# Substitutions in a minibinder against pyrrolidone-carboxylate peptidase

Target, pyrrolidone-carboxylate peptidase from Bacillota: MKILLTGFEPFGGETINPALESVKRLHGLTIAGAQLLAVELPVAWNTAMPQLIAAIDQHQPDAIISIGQAGGRAKITPEYIGINIMNGKDNEGVVKNEEPIAPDGPDGYFATLPVSRMVEAMKAARIPAAISYTAGTYLCNYMAYAVRHHIVSHGLNIKSGFIHIPYLPEQVINKPTNTPSMPLETIVAGLKECIKVIAAE

Starting binder: QEDEEQTEEQRQAFDNYSKLVRERTQRRRERRREVERRIGGGAAAEAALEAYEPVDVEFEARIARAQAALYQ

Predicted structure:
């Protein structure tokens, strides 16, 4: 079994991205019989999916777990749905103004990862987790939607979904007093619980 | 578990690849700025950038080698 893990480059003035740091820690490992391969993606509307498609073609994965930073969240949050909207300015300077990801596509795609069982496994391991019902409208939501759209459009047998994770403690030192964070070790342990659930399907 | 630990070589290979990805993003950002200075933003700029993407063959080869090192 082969699982791609995706993490974005730093954005929004951050010098690190907790998702990238997490997938770097997991890259090359085997967990519950699943081989883990990390893919770093640009924060770029026009190039993120082409690079992931190249990785899909190269590695022929059984599952794709896209992981992203959700500043202000205190829990690990697997996303239930990606919606057909792009909004914001990316790291290459490309601006989207509430535009469809796929003009002829559905309004949304549900994750095909077992998000409820992933959350329950993390909670059983004493790791804060909850299902999220909005990934926003930036690159993270774009991945949640576009990966599913690519899979469906090409008839691929791949499970996919998106997991939002908190800031790392080092990112919040100079942020407002009540900004939550989660240690990288806790995030990685939570992601390992998700991988075990996915591998068992 | 022991199978769940990376080598220092794997960490370094990923850091090298990450540097090149950031450089590619910066190059694309600079190219966009140049096009926008010449013809303005919006649909005209998007069309011009889509119609022509310069290829630095040596740089793309560096990225490809760095990526291959991740998956050995």
């Amino acid at each position: 079994m082969k699982i791609l893990l995706t993490g974005f480059e730093p954005f929004g003035g951050e010098t690190i991205n907790p998702a990238l740091e997490s997938v770097k820690r997991l890259h090359g490992l085997t967990i519950a019989g699943a081989q883990l391969l990390a893919v770093e993606l640009p924060v770029a509307w026009n190039t993120a999916m082409p690079q992931l498609i190249a990785a899909i073609d190269q590695h022929q994965p059984d599952a794709i777990i896209s992981i992203g930073q959700a500043g202000g969240r205190a829990k690990i949050t697997p996303e239930y749905i990606g919606i057909n909207i792009m909004n914001g300015k990316d790291n290459e300077g490309v601006v989207k103004n509430e535009e469809p990801i796929a003009p002829d596509g559905p309004d949304g795609y549900f994750a095909t990862l077992p998000v409820s069982r992933m959350v329950e496994a993390m909670k059983a391991a004493r790791i804060p987790a909850a299902i999220s019902y909005t990934a926003g409208t930036y690159l993270c939501n774009y991945m949640a939607y576009a990966v599913r759209h690519h899979i469906v459009s090409h008839g691929l047998n791949i499970k996919s979904g998106f997991i939002h994770i908190p800031y790392l403690p080092e990112q919040v030192i100079n942020k407002p007093t009540n900004t939550p964070s989660m240690p990288l070790e806790t995030i990685v342990a939570g992601l390992k619980e998700c991988i075990k659930v996915i591998a068992a399907e | 578990q022991e199978d769940e630990e990376q080598t220092e070589e794997q960490r370094q290979a990923f850091d090298n690849y990450s540097k090149l990805v950031r450089e590619r993003t910066q190059r694309r950002r600079e190219r966009r700025r140049e096009v926008e200075r010449r013809i303005g933003g919006g649909a005209a700029a998007e069309a011009a950038l889509e119609a022509y993407e310069p290829v630095d063959v040596e740089f793309e080869a560096r990225i490809a080698r760095a990526q291959a090192a991740l998956y050995q």

All structures and outcomes below were computed rather than measured, and real binding may differ.

## 1. Y17Q/Q67L

The binder's Y17, in helix 1, and Q67, in helix 2, only grazed target E40 and Q58, respectively. Replacing both was computed to be favorable, and the variant became the template, the best design so far and the basis for further substitutions.

Q17 packed against target V39 and E40 and hydrogen-bonded to the E40 backbone. L67 packed against target A54, and its backbone bonded to H59. An amide suits exposed strand backbone and leucine a small nonpolar residue, so either substitution could have contributed.

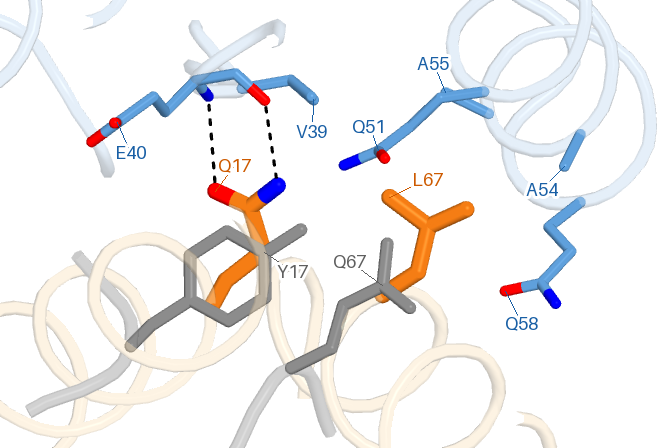
Q67L and Y17Q near target V39, E40, A54 and Q58, with old side chains gray, new ones orange and target residues blue. Throughout, dashed lines are the polar contacts of just the one model drawn; the discussion ignores those that don't recur across predictions.

## 2. E2D/D3S

In the binder's N-terminal loop, E2 had no persistent contact and D3 brushed target L29 and T30. The variant was predicted to bind better and became the template.

D2 lay against target T30 and I31 and hydrogen-bonded to the backbone of A32 and G33. S3 paired backbone to backbone with target T30, with its hydroxyl also bonding to that backbone. Together, the shorter side chains probably let the loop settle along the strand.

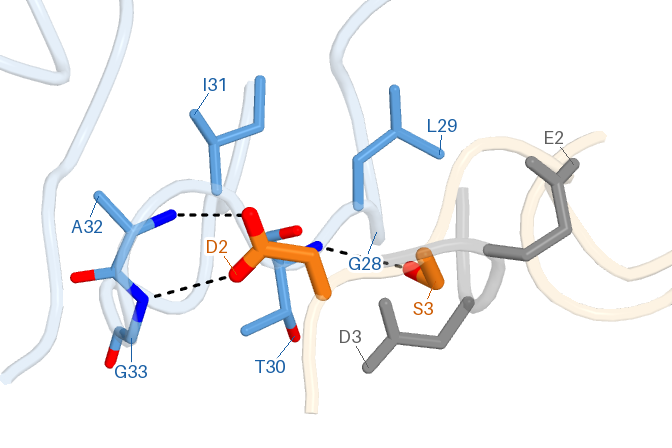
E2D and D3S near target T30, I31, A32 and G33, with the old binder overlaid on the new pose.

## 3. S3Y/Y71E

Binder S3 bonded to target T30, while Y71, in the C-terminal loop, rested on target K2, L37 and H59. Predicted binding was essentially unchanged, and the template was kept.

Y3 preserved the backbone pairing, trading the hydroxyl bond for packing. E71 formed a salt bridge with target K2 and a hydrogen bond to H59. Exposed polar contacts compete with water, which may explain the lack of gain.

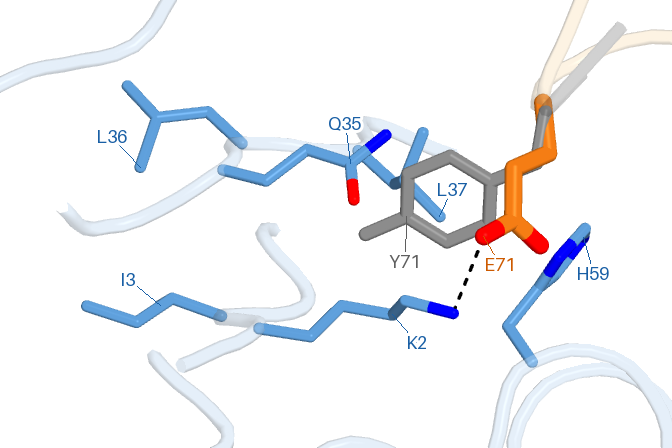
Y71E near target K2, L37 and H59.

## 4. D2F/I63L

Binder D2 contacted target T30 through G33, and I63, in helix 2, skimmed target Q51. This pair was computed to be roughly neutral and was not retained.

F2 found no lasting partner, S3 lost its side-chain bond, and L63 remained marginal. The contacts of D2 therefore appeared dispensable.

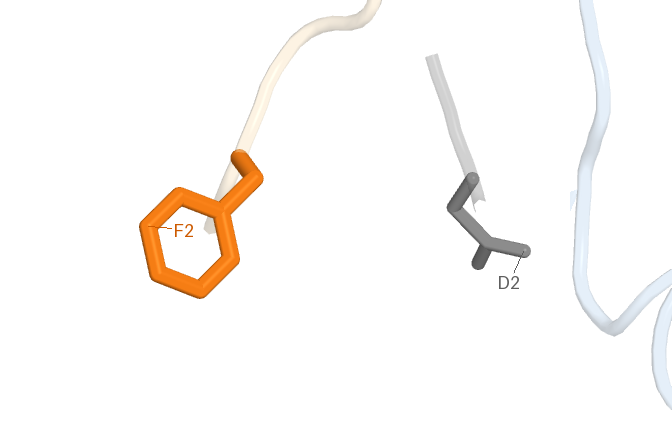
D2F, with the old binder overlaid on the new pose and no target residue near enough to draw.

## 5. Q17Y/L67E

Binder Q17 engaged target V39 and E40, and L67 packed against target A54, A55 and Q58. The variant was predicted to bind far worse.

Y17 again only grazed target E40, and E67 disengaged. Losing the amide's bond and placing a charge at a nonpolar patch were both plausible causes, consistent with step 1.

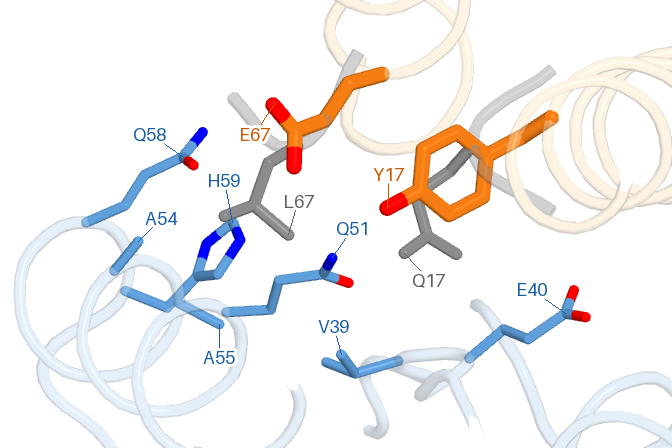
L67E and Q17Y near target V39, E40, A54, A55 and Q58.

## 6. V57A/Y71P

V57, in the binder's helix 2, had no consistent target contact, whereas Y71 lay against target K2, L37 and H59. The substitutions were computed to be favorable and entered the template.

P71 retained target L37 and H59, and A57 stayed off the interface. Binder V21, I63 and L67 gained packing against target E40, Q51 and V39, respectively, although L67 left A54. Proline's rigidity or alanine's helix preference may have helped seat helix 2.

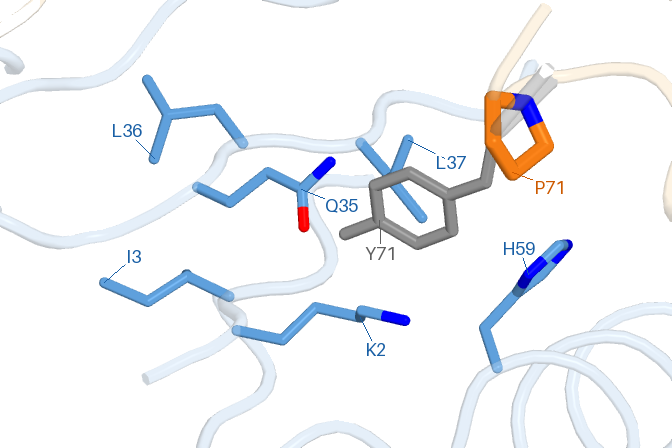
Y71P near target K2, L37 and H59.

## 7. D2E/T25F

Binder D2 now touched only target T30. T25, in helix 1, hydrogen-bonded to target E9 and packed against E9 and N91. Computed binding fell sharply, so the template stood.

E2 shifted to target I31 and A32. F25 reached target E40, L41 and P42 but could not bond to E9, and binder Q17 and S18 lost packing against the strand. The bulky ring may have displaced helix 1.

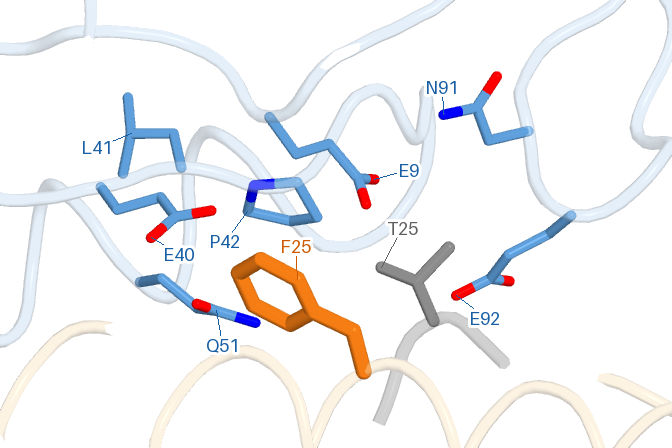
T25F near target E9, E40, L41, P42 and N91.

## 8. S18T/A64G

S18, in the binder's helix 1, hydrogen-bonded to target E40, and the backbone of A64, in helix 2, bonded to target Q58. The pair was computed to be strongly unfavorable.

No reliable binding arrangement emerged, leaving no contacts to interpret. Threonine's extra methyl might crowd target E40, and glycine tends to destabilize helices.

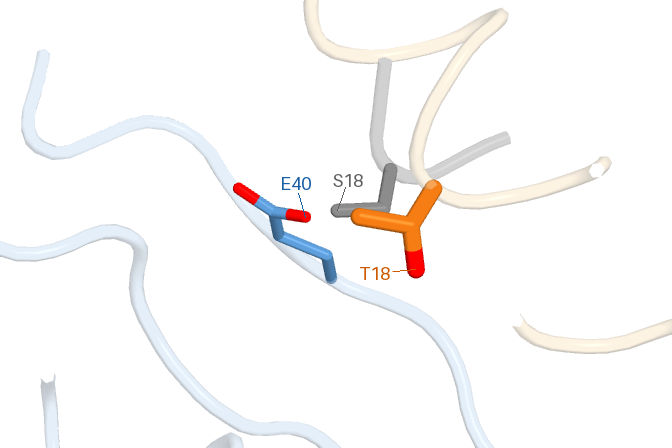
S18T beside target E40.

## 9. R29H/A68H

R29, in the binder's helix 1, packed against target E92, and the backbone of A68, in helix 2, bonded to target Q58. Much weaker binding was predicted for the variant.

H29 still touched target E92, but H68 lost contact. Target Q51 lost binder R24 and I63 and instead met binder V55, suggesting that the larger residue at 68 had repositioned helix 2.

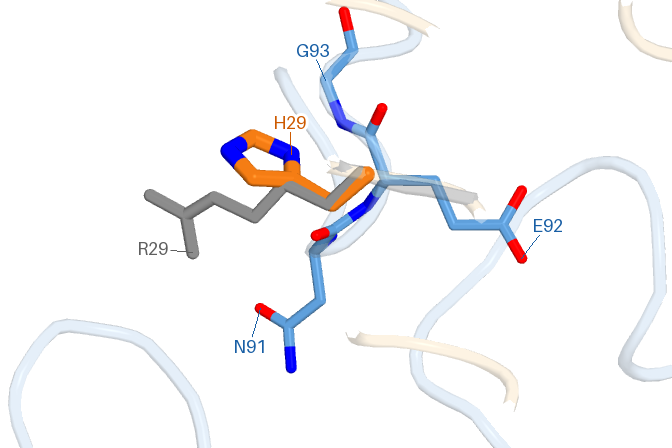
R29H near target N91, E92 and G93.

## 10. Q17L/R24L

In the binder's helix 1, Q17 hydrogen-bonded to the target E40 backbone and R24 to target Q51. With leucine at both positions, the design was predicted to bind much worse.

The complex could not be modelled with confidence. Leucine's side chain can make neither bond, a likely cost at these polar sites.

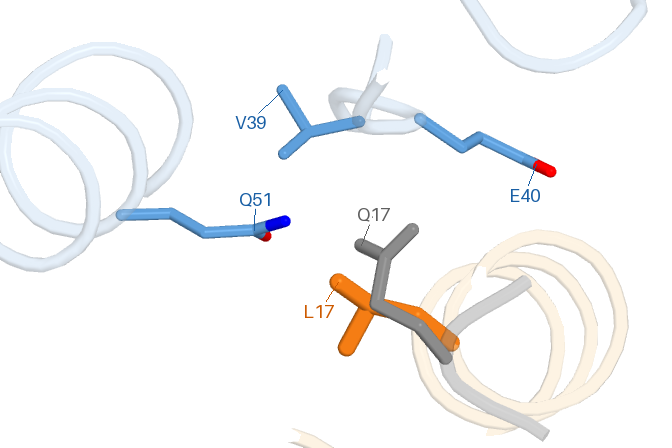
Q17L near target V39, E40 and Q51, with the variant overlaid on the earlier pose.

## 11. R29K/E60K

Binder R29 rested on target E92, while E60, in helix 2, lightly touched target T47. The computed effect was markedly unfavorable.

K29 kept its partner and K60 packed against target A54, but binder Q17 and S18 lost packing against target E40. The local contacts did not explain this disturbance.

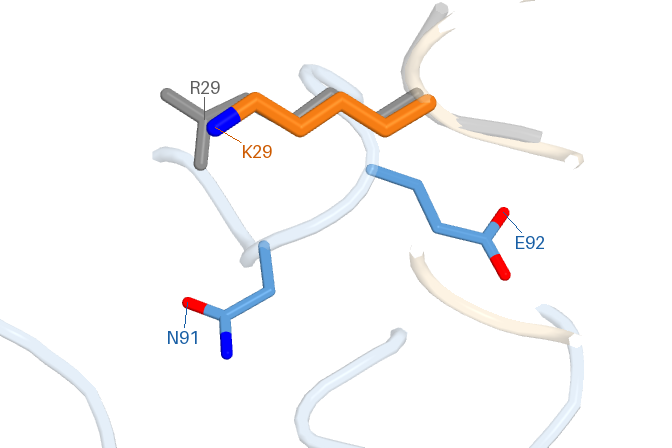
R29K near target N91 and E92.

## 12. F14Y/Q17K

F14, in the binder's helix 1, nestled among target L20, K24, H27, A38 and V39, with binder Q17 nearby on the strand. Predicted binding deteriorated greatly.

The binder's placement became uncertain. A hydroxyl may fit poorly in this largely nonpolar pocket, and lysine may be unable to reproduce glutamine's bonding geometry.

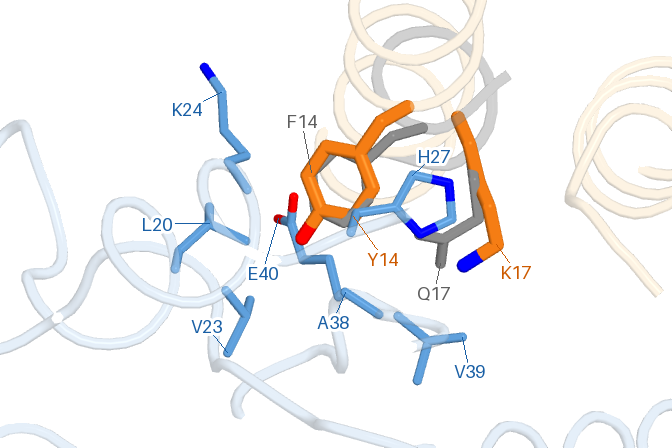
F14Y and Q17K near target L20, K24, H27, A38, V39 and E40.

## 13. S3D/A64I

Binder S3 paired with target T30, and A64 bonded through its backbone to target Q58. These substitutions were computed to be highly unfavorable.

D3 lost the pairing, as in the starting design. I64 packed against target A54 and A55, but the backbone bonds from binder positions 64 and 67 disappeared. Its bulk possibly held helix 2 away.

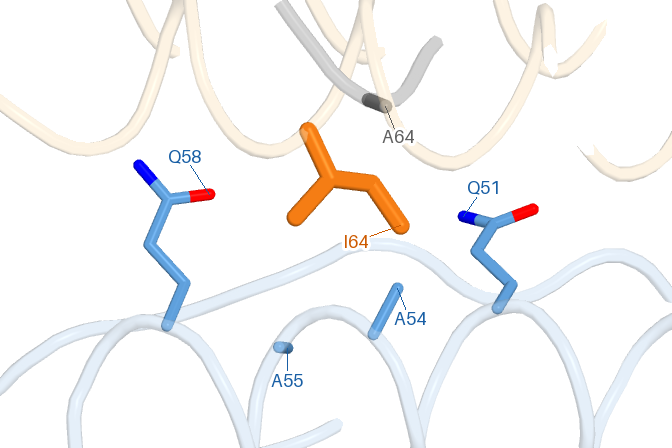
A64I near target Q51, A54, A55 and Q58.

## 14. R28Y/L70Y

R28, in the binder's helix 1, touched target T47 and formed a salt bridge with E92. L70, in helix 2, packed against target H27 and V39, its backbone bonding to H27. The variant was predicted to bind substantially worse.

Y28 kept the packing without the salt bridge, and Y70 lost contact. Both the missing charge and the ring's different shape could have mattered.

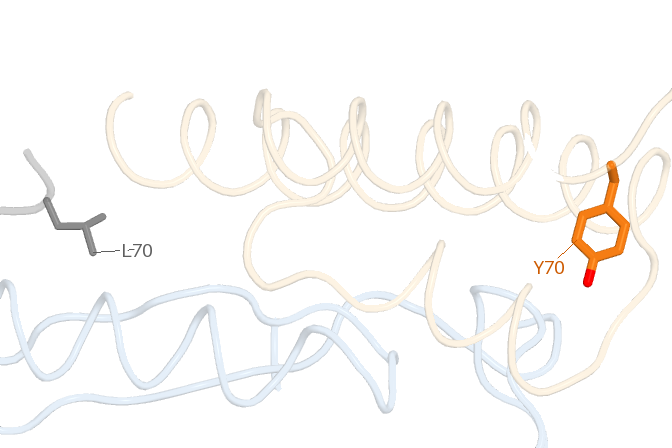
L70Y, with the old binder overlaid on the new pose and no target residue near enough to draw.

## 15. V21A/P71G

V21, in the binder's helix 1, packed against target E40 and P42, and P71 against target L37 and H59. Trimming both was computed to be very unfavorable.

A21 scarcely reached target E40, G71 detached, and the binder shifted. The lost nonpolar bulk had probably helped hold it in position.

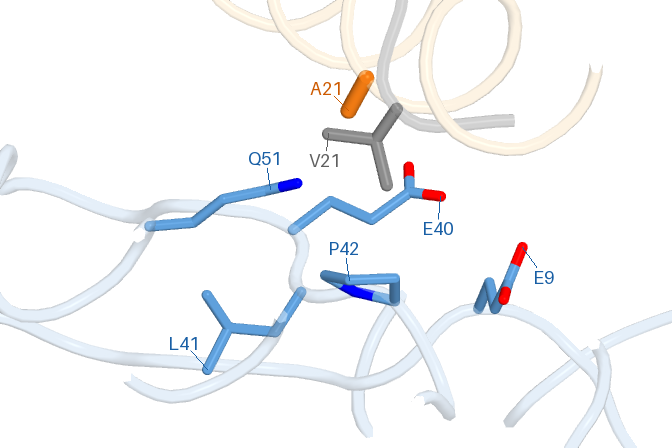
V21A near target E40, L41 and P42.

## 16. S3A/F14W

Binder S3 bonded to target T30, and F14 occupied the pocket beside target L20 and A38. The prediction was for far poorer binding.

A3 retained only the backbone pairing. W14 stayed in the pocket but exchanged target V39 for E40, against which binder S18 no longer packed. Because step 3 had tolerated losing the serine, the larger ring was the likelier cause.

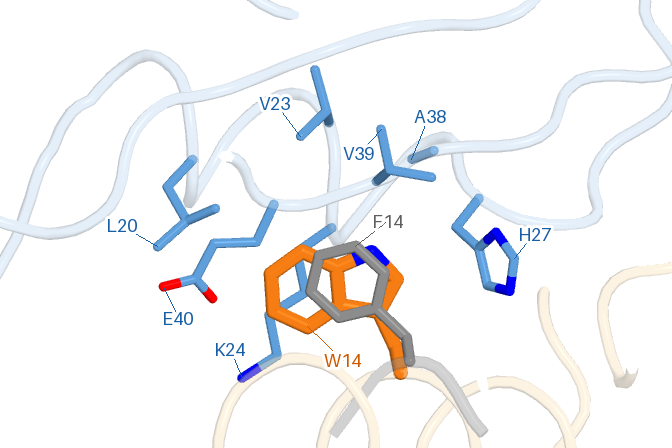
F14W near target L20, K24, H27, A38, V39 and E40.

## 17. D2L/L70V

Binder D2 lay against target T30, and L70 against target H27 and V39. The variant was predicted to bind worse and was set aside.

L2 made only glancing contact, and V70 disengaged. Position 2 had tolerated phenylalanine in step 4, so the shorter, branched valine was the more probable liability.

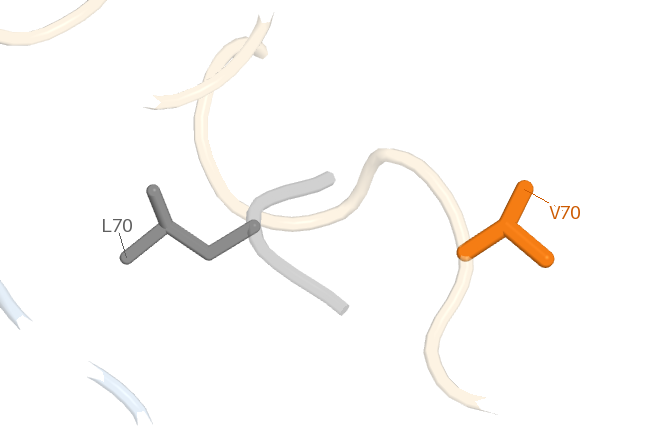
L70V, with the old binder overlaid on the new pose and no target residue near enough to draw.

## What the target favors

The best design came from step 6, carried E2D/D3S/Y17Q/V57A/Q67L/Y71P, and was predicted to bind far better than the starting binder, with a confidently modelled interface.

Final binder: QDSEEQTEEQRQAFDNQSKLVRERTQRRRERRREVERRIGGGAAAEAALEAYEPVDAEFEARIARALAALPQ

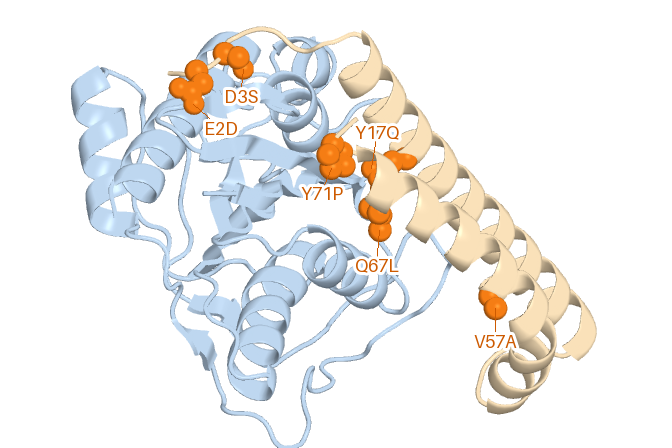
The final complex, with the target pale blue, the binder pale orange and substituted side chains as orange spheres.

Because substitutions came in pairs, individual preferences remain inferences. On the binder's helix 1, the predictions favor phenylalanine at 14 in the target's L20/A38 pocket, and glutamine at 17, serine at 18 and valine at 21 around target E40. They also favor threonine at 25 against target E9, and arginines at 24, 28 and 29 facing target Q51 and E92.

On helix 2, the predictions favor alanines at 64 and 68 beside target Q58, and leucines at 67 and 70 against target V39, followed by proline at 71 on target L37 and H59. In the N-terminal loop, they favor backbone pairing between position 3 and target T30, which serine supported and aspartate did not.

The predictions argue against larger rings at 14, bulk at 25, 64 or 68, charge at 67, and trimming the side chains at 21, 70 or 71. Above all, they favor preserving helix 1's packing against target E40, which many of the poorer variants disturbed.